# Antibody Fv substitutions against sporulation protein YabP

The target is sporulation protein YabP from Lachnospiraceae: MEEQRQRAKPHKVMLDKRAHAMISGVQEVVSFDEKEVILETEQGTLTIKGEDLKVSRLTVEQGEVDIGGRMDSFVYSESRGRKAQGESFLGRLFK

The starting Fv, numbered sequentially along each chain, is: VH: EVQLVESGGGLVQPGGSLRLSCAASGFNIKYVNTHWVRQAPGKGLEWVASILALTKFTSYADSVKGRFTISADTSKNTAYLQMNSLRAEDTAVYYCARDTDNRVFYWGQGTLVTVSS VL: DIQMTQSPSSLSASVGDRVTITCRASQSIYDSLAWYQQKPGKAPKLLIYSASNLQSGVPSRFSGSRSGTDFTLTISSLQPEDFATYYCQQLYPPPYTFGQGTKVEIK

Predicted complex (target, then binder):
Amino acid sequence: MEEQRQRAKPHKVMLDKRAHAMISGVQEVVSFDEKEVILETEQGTLTIKGEDLKVSRLTVEQGEVDIGGRMDSFVYSESRGRKAQGESFLGRLFK
Amino acid sequence: EVQLVESGGGLVQPGGSLRLSCAASGFNIKYVNTHWVRQAPGKGLEWVASILALTKFTSYADSVKGRFTISADTSKNTAYLQMNSLRAEDTAVYYCARDTDNRVFYWGQGTLVTVSS
Amino acid sequence: DIQMTQSPSSLSASVGDRVTITCRASQSIYDSLAWYQQKPGKAPKLLIYSASNLQSGVPSRFSGSRSGTDFTLTISSLQPEDFATYYCQQLYPPPYTFGQGTKVEIK
């Protein structure tokens, strides 16, 4: 069983013309729809808002995500909800 | 061990339909993109379609839009390519592939589709 | 759509020769390019990922490089087992287009 990758990429966001984003250091795709994508990253919870958003590519081992559409905002917040509930990111994966 | 096993190829008449399967093992298809790539006899490689089952994202080559549908059944860990309105130019070996961490494909062995009168 | 222009279409070379194959992308794909080797009747085999990274288990005589939208696969000393067709593929946005291939024949 593979528990952890030793070469996980740091969190980075590359945004091309507000239309294509390549994001690394992603730990989980929490939710997504045409107006909002929420990601857990090593730097906190990232909320992306926009129009016609599509999560077009994912690799869980390197934590890479591609998003297309029109991106309006990228907002980070602290992932404190997991601590308040006593759950970790890994705990949510195994439920 | 990671494996992709394609099946469902065969001989079909023009205008007909065929469904290809890609049975995956060693990984969960829900969390990684799956692709179909084809190669006509003596020709080069052509990307056909992709799906990311987690987000229900699909994309298609222009040559197959409206005729082919990619789908996944995550409970069976299997991806599918439904091919309708088949034409002679759809004759090819069809490979299933998945993304890897380095933005490249890991390939199955392929299944032959022949569209002929 | 991003077109991948691969050259040459074919070449003949002797064992020991340096062989160079090129792909040009019609627009920027950053480093999102792979090189594959394909032998008759087999699925493509990955050689180079991210333009210049050698895949594990691939002989060190293979290398890749990028200059802007121009990408190069080099075989430093051609071996008999390198008889094959080589393809580049862009993997930045769909459609994930391939070059038309380069058939390498050993004299």

All structures and binding outcomes here are predicted by computation, not measured.

## Round 1

With VH threonine 100 to glycine and VL tyrosine 30 to phenylalanine, predicted affinity rises. Position 100 hydrogen-bonds to target Arg57 through its backbone, which glycine does equally well, and nearby VH Asn102 gains a bond to target Lys9. VL Phe30 keeps target Met14 and also reaches Asp16. Either substitution could be responsible, and both enter the current lead.

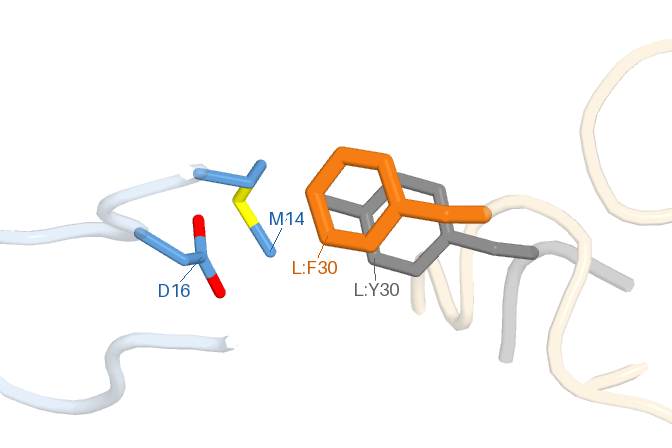
VL tyrosine 30 to phenylalanine near target Met14 and Asp16, with the old side chain gray, the new one orange and target residues blue. The close-ups each come from a single predicted structure, whose polar contacts are dashed; the discussion ignores those that don't recur across predictions.

## Round 2

Combining VH threonine 55 to isoleucine with VH aspartate 101 to glutamate makes predicted affinity fall sharply. Thr55 touches target Phe32 and Val55 and hydrogen-bonds to the Val55 backbone; isoleucine, lacking a hydroxyl, keeps only the Val55 packing. VH Glu101 stays against target Gln62 and escapes the negative charge of Glu61, so the lost bond seems the likelier cost.

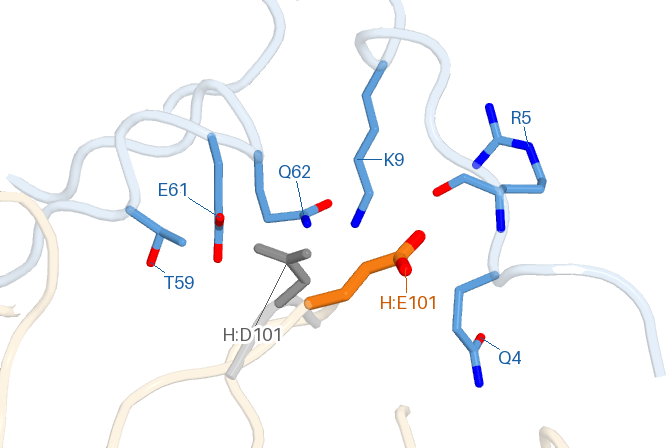
VH aspartate 101 to glutamate, with target Lys9, Thr59, Glu61 and Gln62.

## Round 3

VH tyrosine 31 to tryptophan plus VH threonine 55 to alanine is disfavored by the calculation. The larger ring meets target Val60 just as tyrosine does, with no new partner. VH Ala55 retains target Phe32 and Val55 but cannot make the hydrogen bond, and VH Gly100 loses its bond to target Arg57.

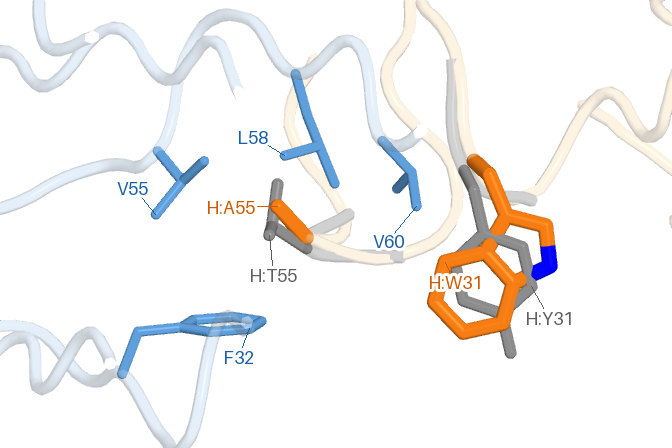
VH tyrosine 31 to tryptophan and threonine 55 to alanine, with target Phe32, Val55, Leu58 and Val60.

## Round 4

Predicted affinity is much lower for VH threonine 55 to isoleucine with VL tyrosine 92 to alanine. Isoleucine holds target Phe32 this time but again lacks the hydrogen bond. VL Tyr92, in CDR-L3, lies across target Asp16, His20 and Met22 and bonds to Asp16. Alanine gives up Asp16, leaving Met22 and a backbone bond to His20.

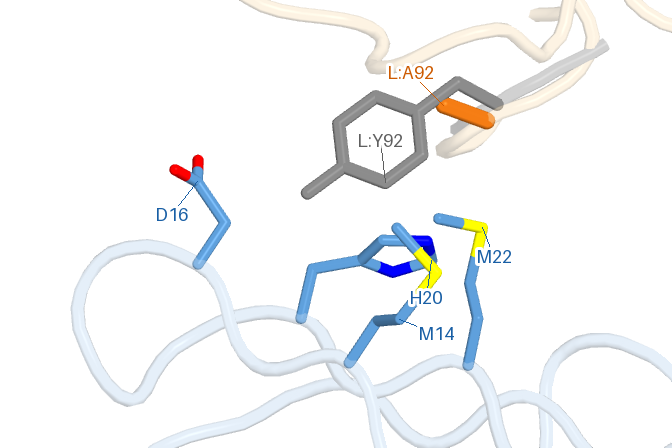
VL tyrosine 92 to alanine, with target Met14, Asp16, His20 and Met22.

## Round 5

VH valine 32 to alanine together with VL serine 32 to leucine is favored by the calculation. VL Ser32 only grazes target Met22, whereas leucine settles against it, a natural hydrophobic pairing, as VH Arg103 leaves that methionine. VH Ala32 remains marginal, though adjacent Tyr31 gains target Leu58. Their contributions cannot be separated, and both join the current lead.

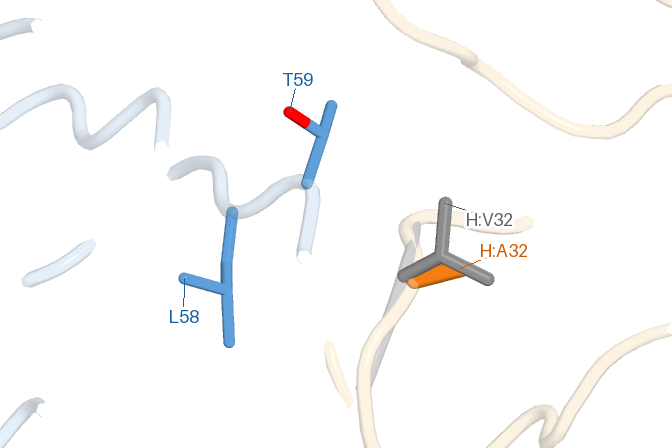
VH valine 32 to alanine, with target Leu58 and Thr59.

## Round 6

On changing VH asparagine 33 to glutamine and VH leucine 52 to valine, predicted affinity falls. Asn33 hydrogen-bonds to the backbone of target Ser56 and Leu58, and the longer glutamine keeps only Ser56. VH Val52 still meets target Arg57 and Leu58 but no longer Val55. Side-chain length probably matters along this strand.

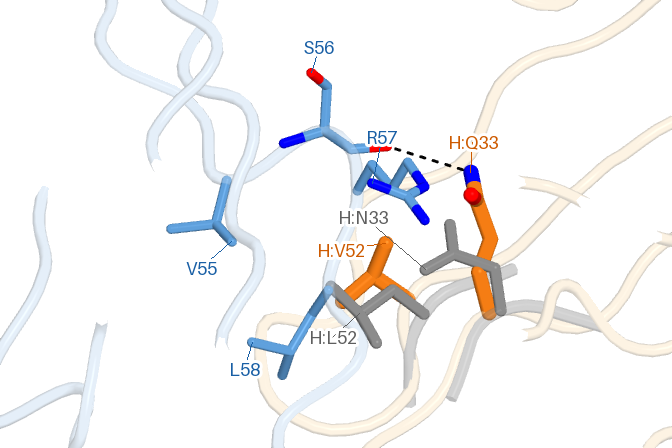
VH leucine 52 to valine and asparagine 33 to glutamine, beside target Val55 through Leu58.

## Round 7

VH leucine 54 to threonine, on its own, leaves predicted affinity far lower. Leucine merely brushes target Phe32 and Leu58, and threonine only Phe32, while VH Tyr31 loses target Val60. A small polar residue may suit these greasy surroundings poorly, but such faint contacts hardly explain so large a drop.

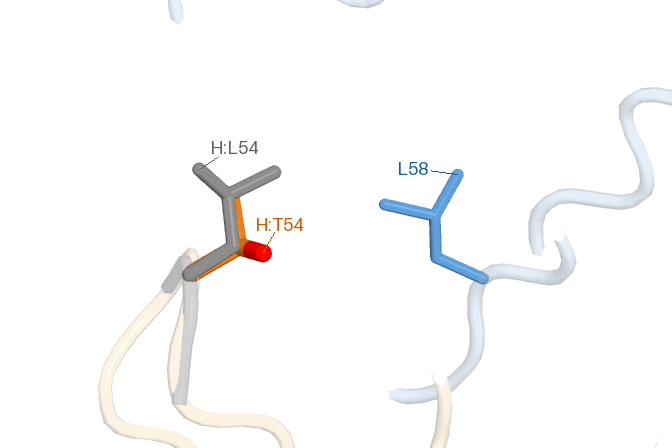
VH leucine 54 to threonine, with target Leu58.

## Round 8

The pairing of VH phenylalanine 57 to aspartate and VL tyrosine 92 to leucine is strongly disfavored by the calculation. VH Asp57 keeps target Lys54 and Ser56 and even forms a salt bridge with the lysine. VL Leu92, however, retains only target Met22, losing Asp16 and His20. An exposed ion pair seems a poor trade for the aromatic rings.

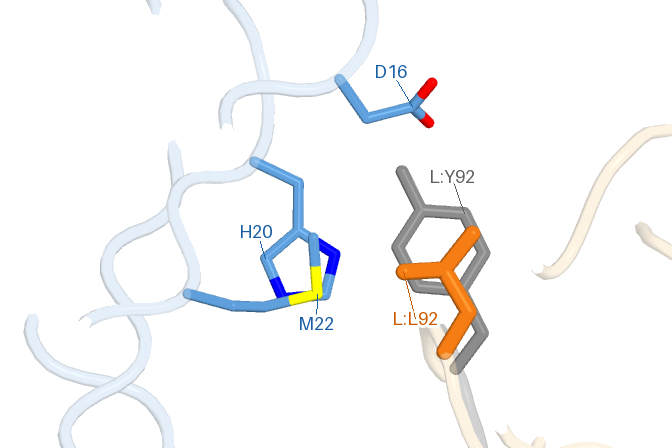
VL tyrosine 92 to leucine, with target Asp16, His20 and Met22.

## Round 9

Predicted affinity falls with VH aspartate 99 to tyrosine. The ring still touches target Arg57, but the salt bridge is gone. VH Asn33 and Leu52 also lose that arginine, and VH Thr55 loses its hydrogen bond. The carboxylate may hold Arg57 in place for its other partners, and new bonds from VH Asn102 to target Gln62 do not compensate.

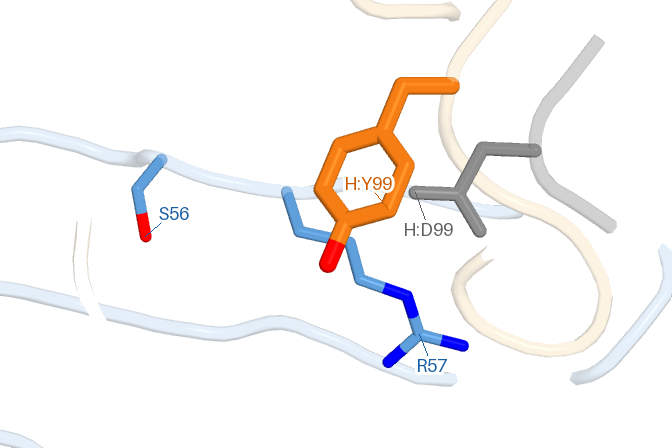
VH aspartate 99 to tyrosine, with target Ser56 and Arg57.

## Round 10

For VH arginine 103 to threonine with VL tyrosine 92 to histidine, predicted affinity is much lower. Arg103 forms a salt bridge with target Asp66 despite sitting beside the positive Arg57; threonine keeps only the Arg57 contact. VL His92 preserves much of tyrosine's role, including the bond to target Asp16, which puts more suspicion on the missing salt bridge.

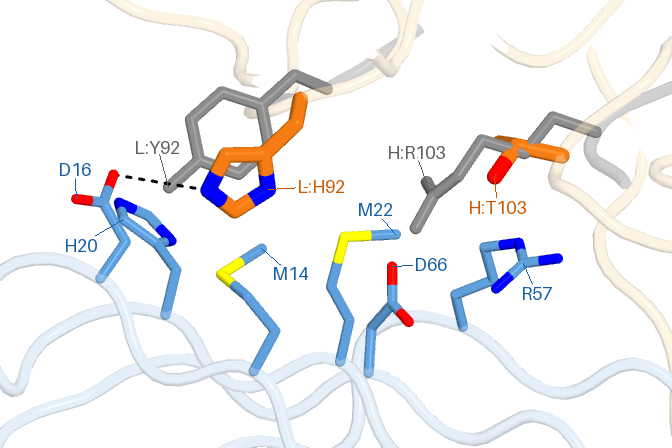
VL tyrosine 92 to histidine and VH arginine 103 to threonine, with target Asp16, His20, Met22, Arg57 and Asp66.

## Round 11

VH leucine 54 to valine is disfavored by the calculation. Valine skims target Phe32 and Leu58 as leucine does, yet VH Tyr31 loses target Leu58 and Val60. The penalty is milder than with similarly sized threonine, suggesting that hydrophobicity helps and that leucine's shape also supports neighboring contacts.

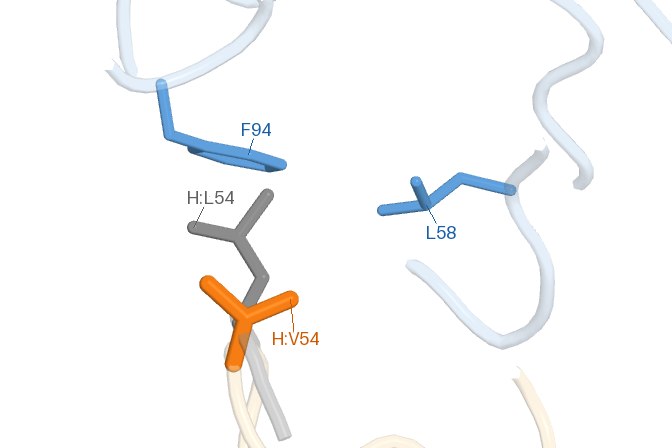
VH leucine 54 to valine, with target Leu58 and Phe94.

## Round 12

With VH phenylalanine 57 to serine and VH arginine 103 to glutamine, predicted affinity falls steeply. Serine hydrogen-bonds to target Lys54 but gives up the ring's packing against Lys54 and Ser56. Glutamine replaces repulsion from target Arg57 with a hydrogen bond, yet forfeits the Asp66 salt bridge. The new polar contacts apparently cannot cover these losses.

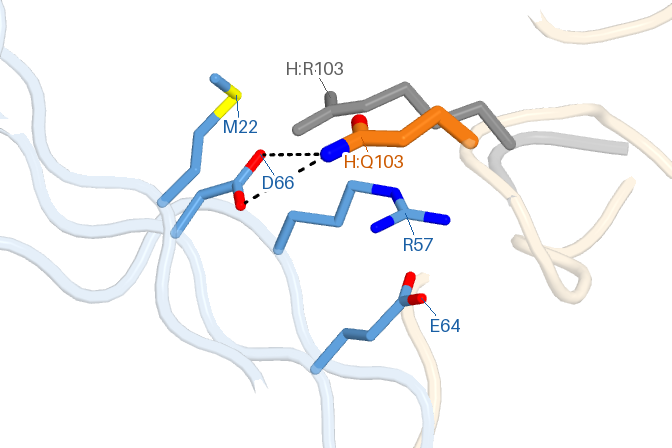
VH arginine 103 to glutamine, with target Met22, Arg57, Glu64 and Asp66.

## Round 13

VH asparagine 33 to tyrosine alongside VH phenylalanine 57 to isoleucine gives a far lower predicted affinity. Tyrosine spreads over target Val55 to Arg57 and bonds to the Val55 backbone, but asparagine's bonds to Ser56 and Leu58 vanish, as does VH Thr55's bond to Val55. VH Ile57 keeps only target Lys54. The bulky ring may disrupt a closely fitted network.

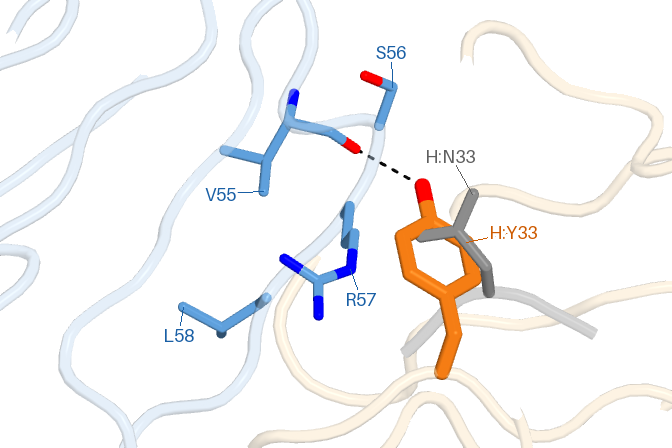
VH asparagine 33 to tyrosine, beside target Val55 through Leu58.

## Round 14

Predicted affinity rises with VH alanine 53 to proline. Neither residue makes a lasting contact with the target, so contacts do not explain the gain. Proline restricts the backbone and may steady CDR-H2, which carries Leu52, Thr55 and Phe57. It becomes part of the current lead.

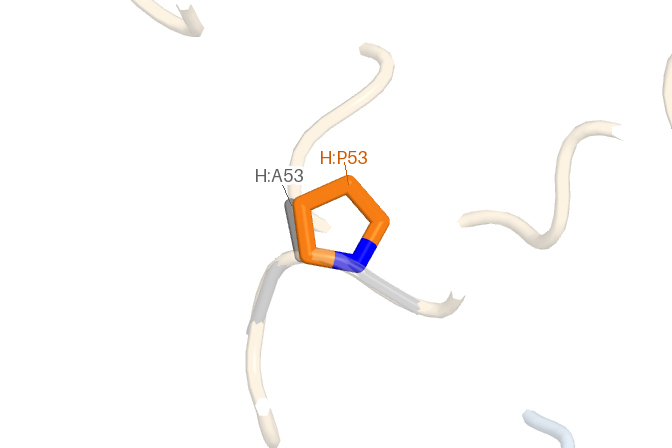
VH alanine 53 to proline, with no target residue near enough to draw.

## Round 15

VH arginine 103 to serine with VL phenylalanine 30 to isoleucine is heavily disfavored by the calculation. Serine cannot reach target Asp66, and the loss seems to spread through CDR-H3: VH Asp99 and Gly100 lose their salt bridge and hydrogen bond to target Arg57. VL Ile30 keeps target Met14 but drops Asp16, which may add to the cost.

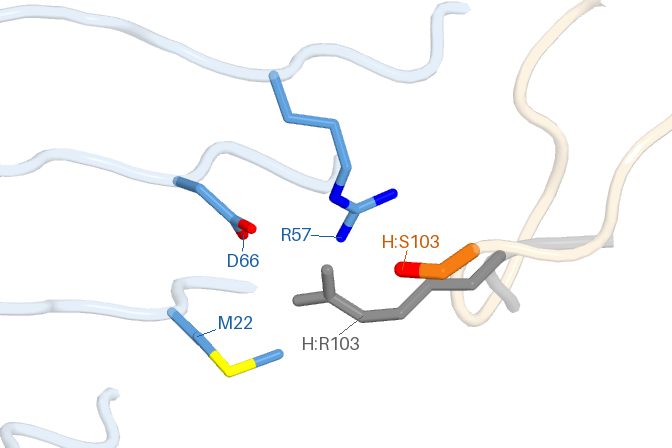
VH arginine 103 to serine, with target Met22, Arg57 and Asp66.

## Round 16

Under VH alanine 32 to isoleucine and VH threonine 55 to tyrosine, predicted affinity falls a long way. Isoleucine gains target Thr59, and tyrosine keeps target Phe32 and Val55 without threonine's hydrogen bond. The Fv sits differently on the target, and VH Asn33 loses its bond to target Leu58. Added bulk at either site could be the cause.

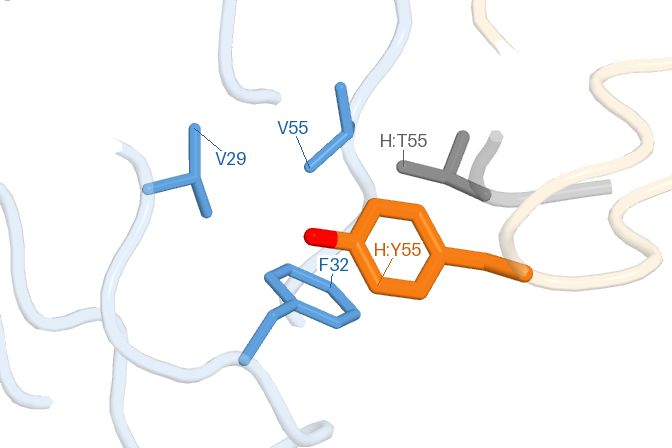
VH threonine 55 to tyrosine, with target Val29, Phe32 and Val55.

## Round 17

Predicted affinity is lower with VH leucine 54 to phenylalanine and VH glycine 100 to threonine. Phenylalanine makes real hydrophobic contact with target Val29, Phe32 and Leu93. Threonine keeps the backbone bond to target Arg57, but VH Asp101 loses its bonds to target Thr59 and the Gln62 backbone, gaining another to Gln62, and VH Asn102 releases target Lys9. Disturbance of CDR-H3 could be masking a benefit from phenylalanine.

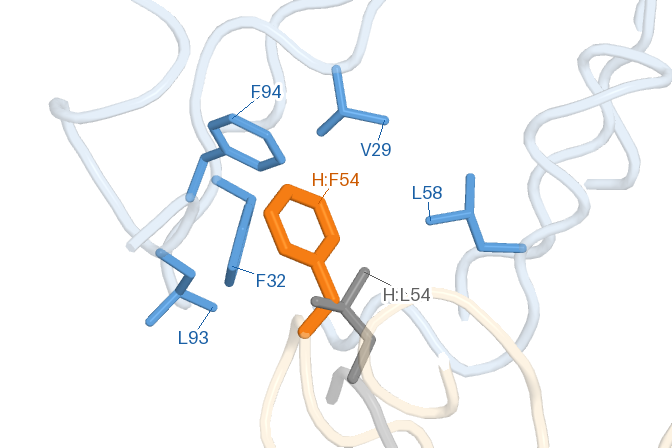
VH leucine 54 to phenylalanine, with target Val29, Phe32, Leu58, Leu93 and Phe94.

## Round 18

VH glycine 100 to asparagine makes predicted affinity fall sharply. The backbone bond to target Arg57 survives, but VH Asp101 again loses target Thr59 and the Gln62 backbone. Since threonine accompanies the same losses, glycine probably permits a loop shape that places Asp101 well.

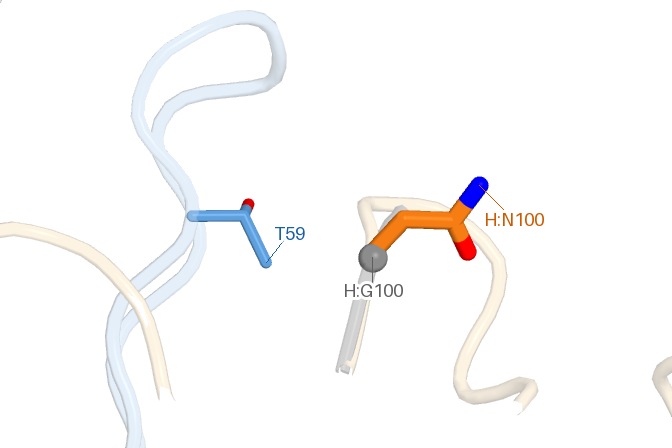
VH glycine 100 to asparagine, with target Thr59.

## The final design and what the target wants

The best design comes from round 14 and carries VH Ala32, Pro53 and Gly100 with VL Phe30 and Leu32. Its predicted affinity is much higher than that of the starting Fv, and its interface is modelled with confidence.

Its sequence is: VH: EVQLVESGGGLVQPGGSLRLSCAASGFNIKYANTHWVRQAPGKGLEWVASILPLTKFTSYADSVKGRFTISADTSKNTAYLQMNSLRAEDTAVYYCARDGDNRVFYWGQGTLVTVSS VL: DIQMTQSPSSLSASVGDRVTITCRASQSIFDLLAWYQQKPGKAPKLLIYSASNLQSGVPSRFSGSRSGTDFTLTISSLQPEDFATYYCQQLYPPPYTFGQGTKVEIK

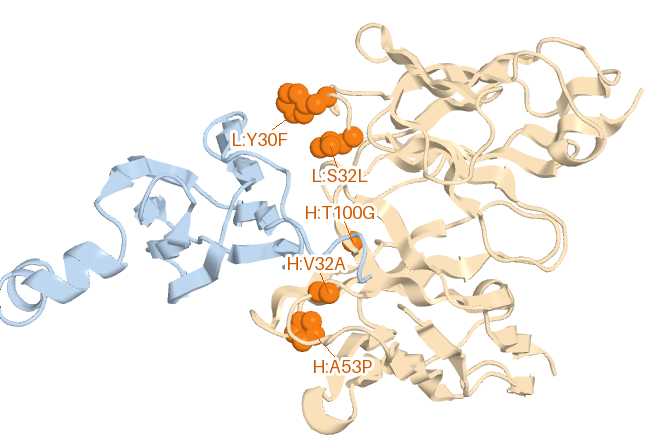
The whole final complex, with the target pale blue, the Fv pale orange and side chains that differ from the start as orange spheres.

The predictions favor a binder that grips the target strand from Lys54 to Leu58. Short polar side chains, VH Asn33 and Thr55, bond to its backbone, while hydrophobic VH Tyr31, Leu52 and Phe57 cover it and nearby Val60. In CDR-H3 they favor acidic Asp99 opposite target Arg57 and long, basic Arg103 opposite target Asp66, with glycine at 100. CDR-H2 does best with proline at 53 and leucine at 54. Over target Met14, Asp16, His20 and Met22, the preferred set is VL Phe30, Leu32 and the hydrogen-bonding ring of Tyr92.

The calculation argues against removing either salt bridge, shrinking VH Leu54 or giving VH position 100 a side chain. Replacements of VH Asn33, Thr55, Phe57, Arg103 and VL Tyr92 are always disfavored, but are tested only in pairs, so their individual importance remains an inference.